Scientist: The target is a PadR family transcriptional regulator from Natrialbaceae: MYADSNDTDKRNATSKNTRNSRNGDIQSIAADLTKFQVRILAILAADDRYGLAVKEELSEYYGEEINHGRLYPNLDDLVGQELVDKSELDKRTNNYAISPKGKAALEYEMEWLEEQITEGDGE

The starting design is an 82-residue minibinder: SEDYAELTVDEVMELVERAERGEVSSLEVALLLDELGYALYSPVGSQIPPFKNLSEEERRMIEEAIRRLEALLKRARAEEAQ

Computed backbone of the complex, before any changes:
């Protein structure tokens, strides 16, 4: 059985002004973050860091050494999504800071998780 | 720009040797390691000279530098924890 993307077609047909709901973008971004990326954002929310410092804090959290090949592509991905701002700390060293958009995405994820936990307590 | 001096592969290897002789602070070792990791493993960083067009031999030299700096930093971190 083969089905076309009818939902997509409907959205295109009714695309006047409804697509860019602000909260929908943050929710979509938060839902797509990996656990690894959420922890990077959390580390940067506490303070700005250069790349190796992020690596060391992740390694402490995971109880194992995080390699460069996992770290830097994820940092670049977060920068490309504008969730992390990259600047030069030193002539050869990048500084990473969580952006307002990154903070919003992180907060959305944390609030959603907290809501799930506290709903269980409401009984 | 004039205040940003880009390191050549040879200068990296010389800095690694100085670090192994104890002539470079642990912070400078960490910052050099960060730069090299970014240069080799970041899709963005690998496009920045002088690391953009590394020969196969030059790439191996930088990978060796990374391994040596990691070993050095791991030892320094362990000593600080004592």
């Amino acid at each position: 059985m083969y089905a076309d993307s009818n939902d997509t077609d409907k959205r295109n047909a009714t695309s006047k002004n409804t697509r860019n709901s602000r909260n929908g973008d943050i929710q979509s971004i938060a839902a797509d973050l990996t656990k690894f990326q959420v922890r990077i954002l959390a580390i940067l929310a506490a303070d700005d860091r250069y790349g190796l410092a992020v690596k060391e804090e992740l390694s402490e959290y995971y109880g194992e050494e995080i390699n460069h090949g996992r770290l830097y592509p994820n940092l670049d991905d977060l920068v490309g999504q504008e969730l992390v701002d990259k600047s030069e700390l030193d002539k050869r060293t990048n500084n990473y800071a969580i952006s307002p958009k990154g903070k919003a995405a992180l907060e959305y994820e944390m609030e959603w998780l907290e809501e799930q936990i506290t709903e269980g307590d409401g009984e | 720009s004039e205040d940003y001096a880009e390191l050549t592969v040879d200068e990296v290897m010389e800095l690694v040797e100085r670090a192994e002789r104890g002539e470079v602070s642990s912070l400078e070792v960490a910052l050099l390691l960060d730069e090299l990791g970014y240069a080799l493993y970041s899709p963005v960083g690998s496009q920045i000279p002088p690391f953009k067009n590394l020969s196969e031999e030059e790439r191996r030299m930088i990978e060796e530098a990374i391994r040596r700096l990691e070993a050095l930093l791991k030892r320094a971190r362990a000593e600080e924890a004592q």

Where do they meet?

Colleague: The binder's second helix lies across target Tyr50, Gly51, Leu52, His68 and Tyr72. The following loop reaches target Pro73 and Asp76, the N-terminal loop sits by target Lys91 and Arg92, and the third helix adds polar contacts. All structures and binding effects here are computed, not measured.

Scientist: What does D3Y do in the N-terminal loop?

Colleague: The modelled interface improves, making this the running best. Binder Asp3 had a backbone hydrogen bond to target Lys91. Tyr3 finds no steady partner, and binder Tyr4 also leaves Lys91, so the contacts don't explain the gain.

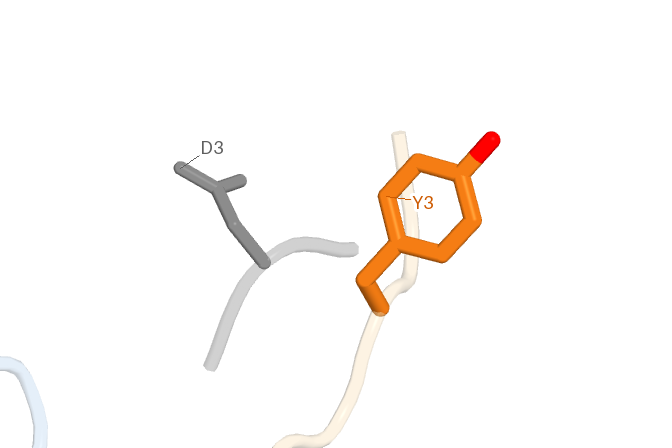
D3Y, with the old binder overlaid on the new pose: old side chain gray, new orange, and target residues blue when close enough to draw, which none is here. Dashes in these pictures mark polar contacts in a single prediction; only those that persist from model to model count as bonds in the text.

Scientist: And Y41L, in the second helix?

Colleague: It is predicted to bind far worse. Binder Tyr41 rests against target His68, Gly69 and Tyr72, and with leucine the binder cannot be placed reliably. A smaller, branched side chain probably cannot cover that surface as the ring does.

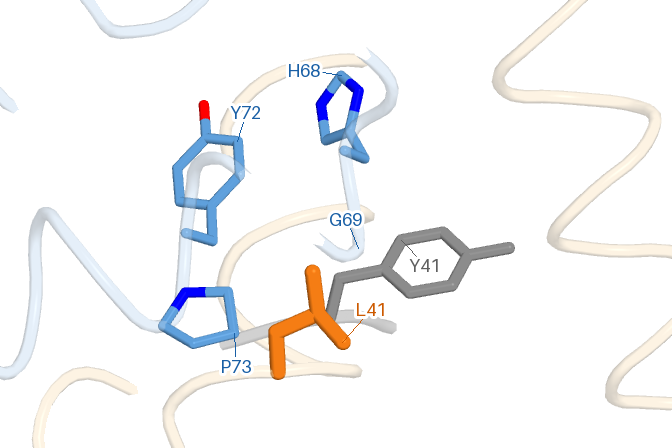
Y41L beside target His68, Gly69, Tyr72 and Pro73.

Scientist: What about D34H, on the same helix?

Colleague: It underperforms badly in silico. Binder Asp34 hydrogen-bonds to target Tyr72 and the backbone of Gly51 and Leu52, while the histidine variant has no dependable pose. A compact carboxylate suits backbone NH groups, and a bulkier, mostly neutral ring is probably a poor replacement.

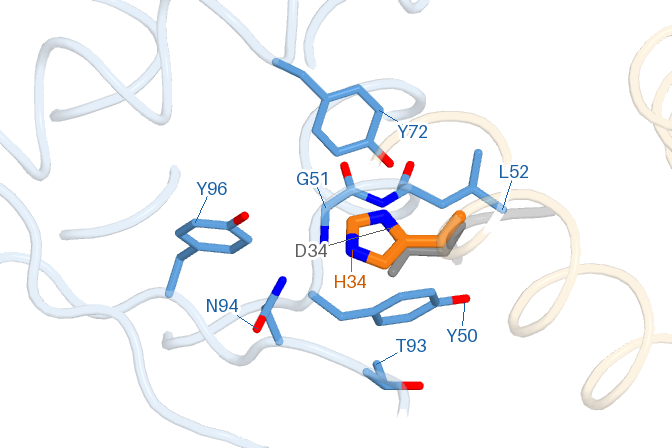
D34H overlaid on the earlier pose, near target Gly51, Leu52 and Tyr72.

Scientist: How does A5D/D34L fare?

Colleague: By the model, it is less likely to bind, and its placement is uncertain. Binder Ala5, in the loop, only grazes target Lys91 and Arg92. Leucine cannot make Asp34's side-chain hydrogen bonds, a plausible cause, though neither substitution is isolated.

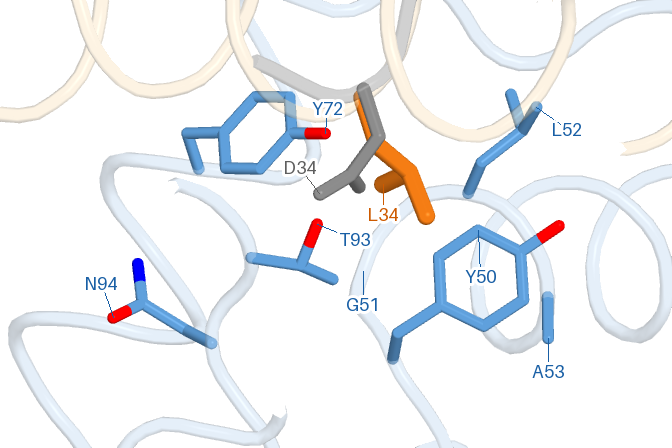
D34L overlaid on the earlier pose, near target Gly51, Leu52 and Tyr72.

Scientist: What of E70N, in the third helix?

Colleague: It is predicted to be harmful. Binder Glu70 hydrogen-bonds to target His68 but sits near the like-charged target Glu65. Asparagine removes that charge, yet leaves no reliable pose. Perhaps reaching His68 matters more than relieving repulsion.

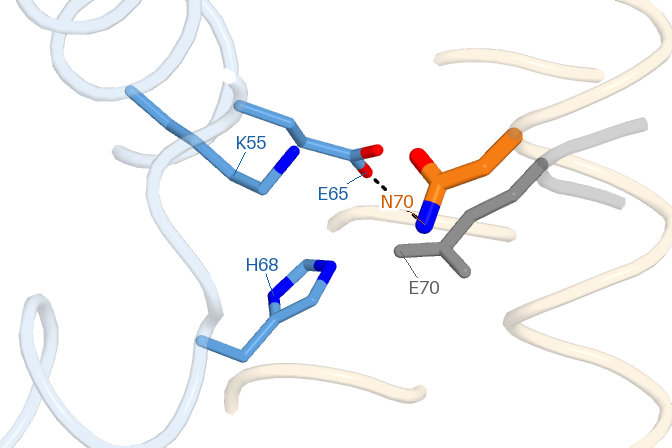
E70N with target Lys55, Glu65 and His68.

Scientist: And V44N, in the loop after the second helix?

Colleague: The modelled interface deteriorates. Binder Val44 leans on target Asp76 and hydrogen-bonds to it through its own backbone. Asparagine could in principle keep that bond, but its pose is too uncertain to show what fails.

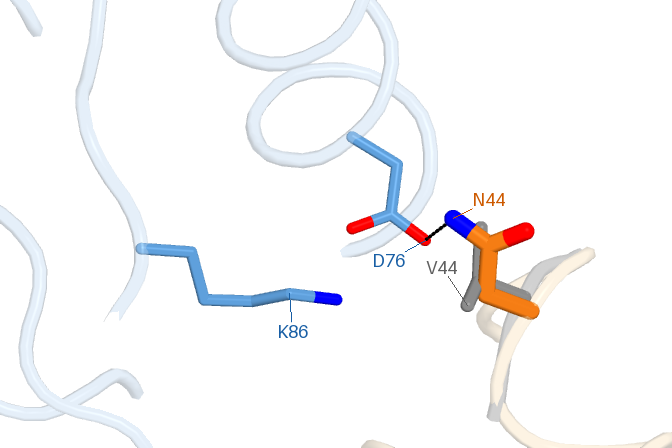
V44N near target Asp76 and Lys86.

Scientist: What happens with L31Y/G37A, both in the second helix?

Colleague: The pair outperforms the running best in silico and is carried forward. Binder Leu31 touched target Tyr50, whereas Tyr31 also reaches Leu89, Asp90 and Thr93. Binder Ala37 settles against target His68 and Tyr72, which glycine scarcely met. Binder Ala30 gains target Tyr50, though binder Leu33 leaves His68 and Asp34 loses its backbone bond to Tyr72. Either substitution may help by filling space.

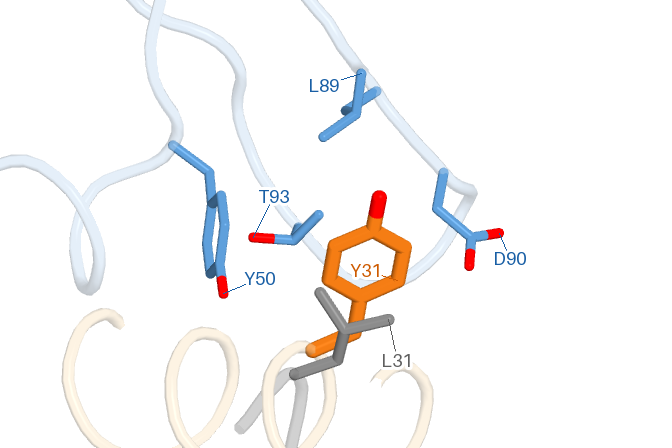
L31Y with target Tyr50, Leu89, Asp90 and Thr93.

Scientist: Then Y31I?

Colleague: Predicted binding is far worse. Binder Ile31 touches only target Arg92, giving up the patch from Tyr50 to Thr93. This suggests that the position needs tyrosine's reach and flat ring, beyond mere hydrophobicity.

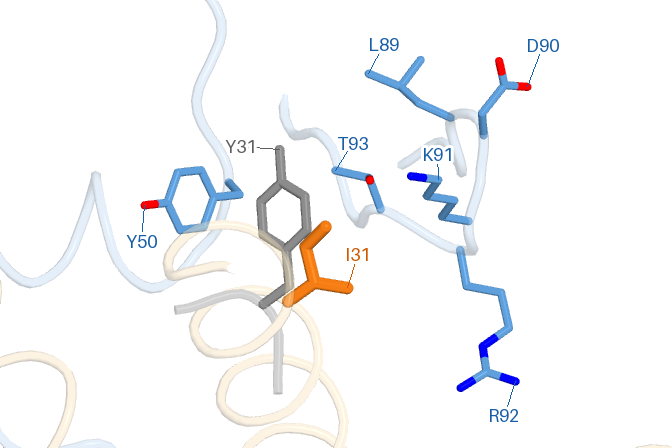
Y31I with target Tyr50 and Leu89 through Thr93.

Scientist: What does E35F do, a helical turn along?

Colleague: It is predicted to be helpful and joins the running best. Binder Glu35 and Phe35 both lie against target Arg92. The starting salt bridge is already absent by now, and an aromatic face may suit arginine's flat, charged group better.

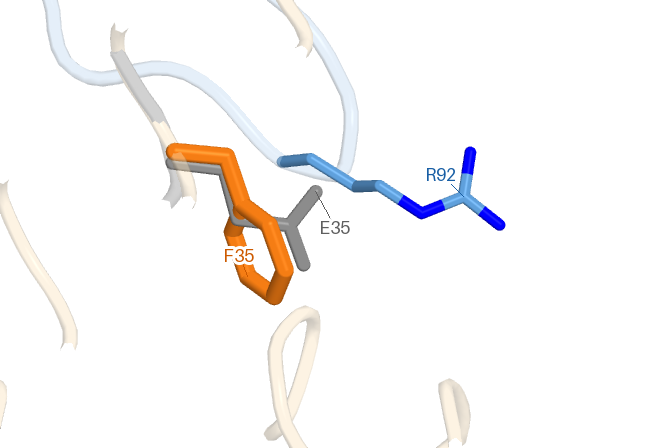
E35F beside target Arg92.

Scientist: And D34Y?

Colleague: The model makes it much less likely to bind, with no trustworthy pose. Like histidine and leucine, tyrosine presumably cannot reproduce the small carboxylate's bonds to the backbone of target Gly51 and Leu52.

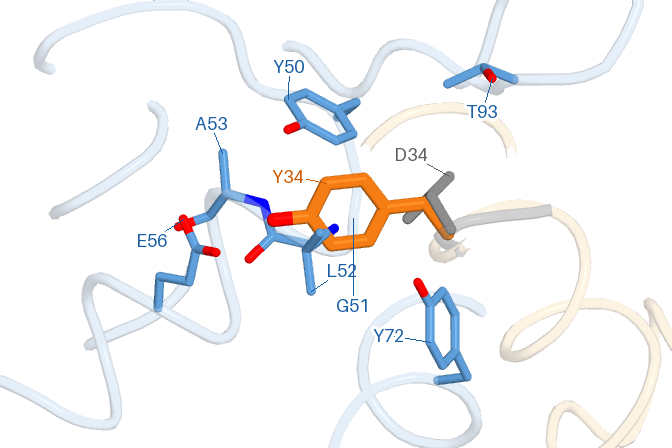
D34Y overlaid on the earlier pose, near target Tyr50, Gly51, Leu52 and Tyr72.

Scientist: How about Y3Q?

Colleague: It is predicted to be harmless but no real gain, so Tyr3 stays. At this stage binder Tyr3 rests on target Arg92, while glutamine touches target Lys91 and hydrogen-bonds to its backbone. The trade appears roughly even.

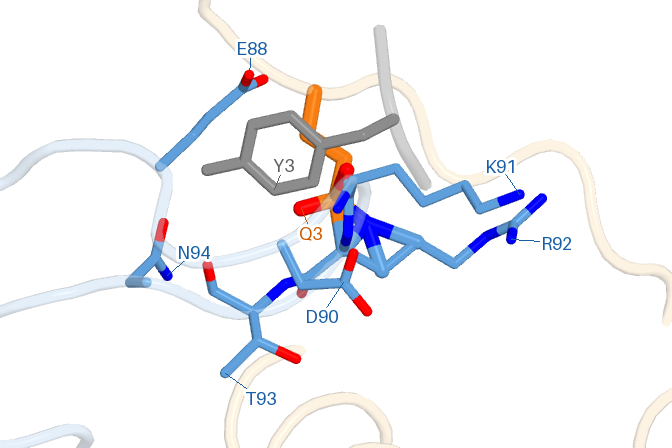
Y3Q near target Asp90, Lys91 and Arg92.

Scientist: What comes of V44E?

Colleague: The modelled interface improves, and the substitution is kept. Binder Glu44 retains the backbone bond to target Asp76 and adds a salt bridge to target Lys86, while binder Tyr38 gains contact with target Asn94. That bridge, unavailable to valine or asparagine, seems to outweigh the nearby negative charge of Asp76.

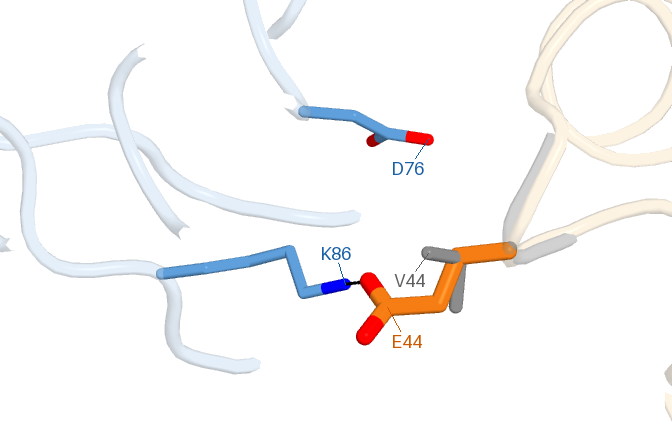
V44E with target Asp76 and Lys86.

Scientist: And T8S/L27I?

Colleague: This variant is predicted to bind better and becomes the running best. Binder loop position 8 has no steady target contact either way. Ile27, in the second helix, now brushes target Tyr50, and binder Tyr31 gains target Arg92. The effect may be indirect, and neither substitution can be credited alone.

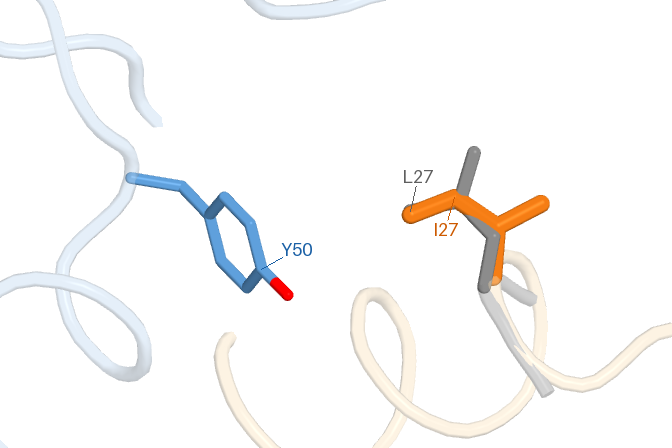
L27I near target Tyr50.

Scientist: What about D10E/A19W, in the first helix?

Colleague: It outperforms in silico, so both are retained. Neither position steadily contacts the target, before or after. Elsewhere, binder Tyr3 regains target Arg92 and binder Tyr31 hydrogen-bonds to target Asp90. A shift within the binder is possible, but direct contacts offer no explanation.

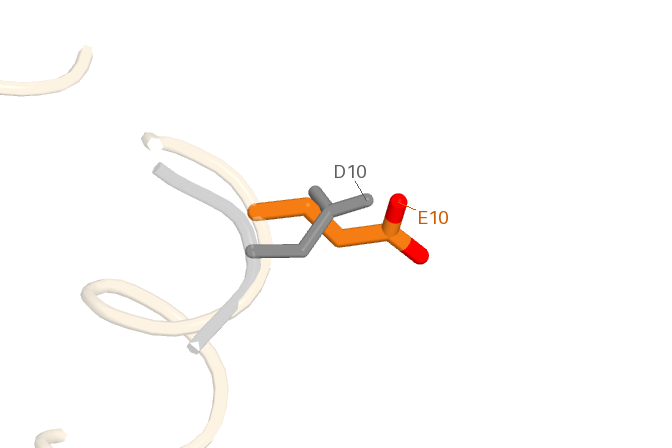
D10E, with no target residue near enough to draw.

Scientist: How does A30E do, in the second helix?

Colleague: It underperforms the running best in silico. Binder Ala30 sits against target Tyr50. Glutamate keeps that contact, hydrogen-bonds to Tyr50 and reaches target Leu52, but binder Pro43 loses target Asp76. Partly burying a charge may cost more than the new contacts return.

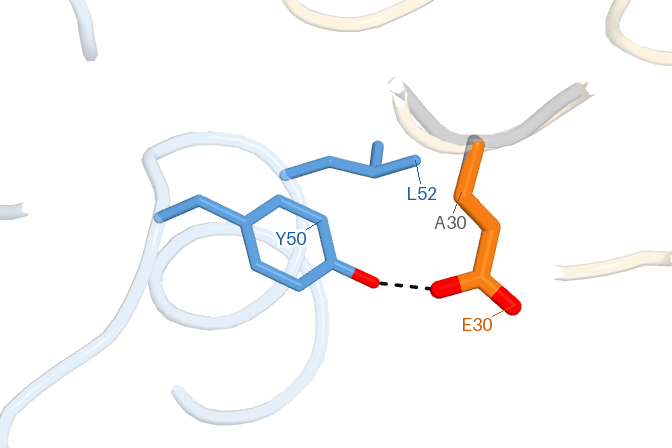
A30E with target Tyr50 and Leu52.

Scientist: And F35D/P43Y?

Colleague: The modelled interface deteriorates sharply. Binder Phe35 by now only skims target Arg92 and Thr93, and aspartate loses even that. Binder Tyr43 keeps proline's contacts with target Pro73 and Asp76 and adds a backbone bond to Asp76, but binder Ser1 and Tyr3 release target Lys91. Losing the ring at 35, proline's rigidity, or both could be responsible.

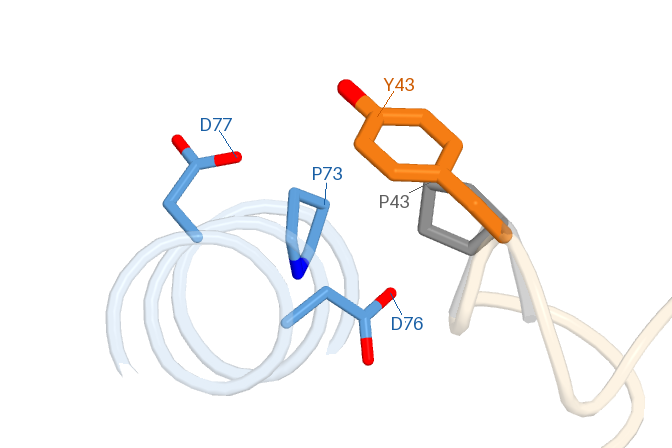
P43Y with target Pro73, Asp76 and Asp77.

Scientist: Which design is best overall?

Colleague: The one carrying D3Y/T8S/D10E/A19W/L27I/L31Y/E35F/G37A/V44E. It is predicted to bind far better than the start, with a confidently modelled interface: SEYYAELSVEEVMELVERWERGEVSSIEVAYLLDFLAYALYSPEGSQIPPFKNLSEEERRMIEEAIRRLEALLKRARAEEAQ

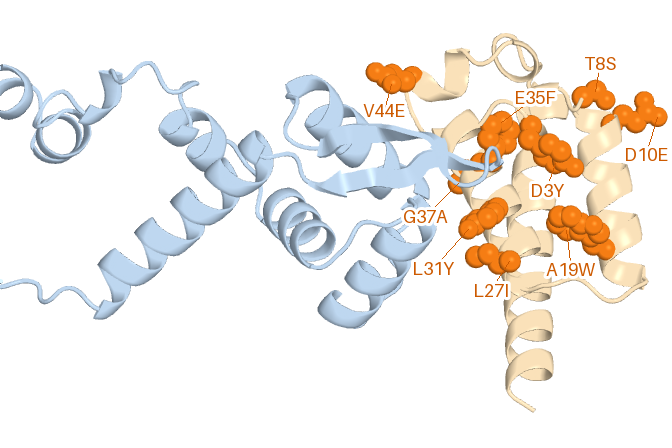
The final complex, target pale blue and binder pale orange, with side chains that differ from the start as orange spheres.

Scientist: So what does this target want from a binder?

Colleague: The predictions favor a helix anchored by Asp34, whose small carboxylate meets the backbone of target Gly51 and Leu52. Around it they favor aromatic rings: Tyr31 across target Tyr50 and the Leu89 to Thr93 stretch, Tyr41 on target His68, Gly69 and Tyr72, and Phe35 near target Arg92. Binder Ala37 and Tyr38 also cover target Tyr72, though their individual worth is untested.

At the edges, they favor glutamate at binder position 44 for target Lys86, and at 70 for target His68, even with like charges nearby. Binder position 3 accepts tyrosine or glutamine.

They disfavor replacing Asp34, trading the rings at 31 or 41 for branched aliphatic side chains, asparagine at 44 or 70, glutamate at 30, and the F35D/P43Y pair. An added hydrogen bond alone does not ensure better predicted binding.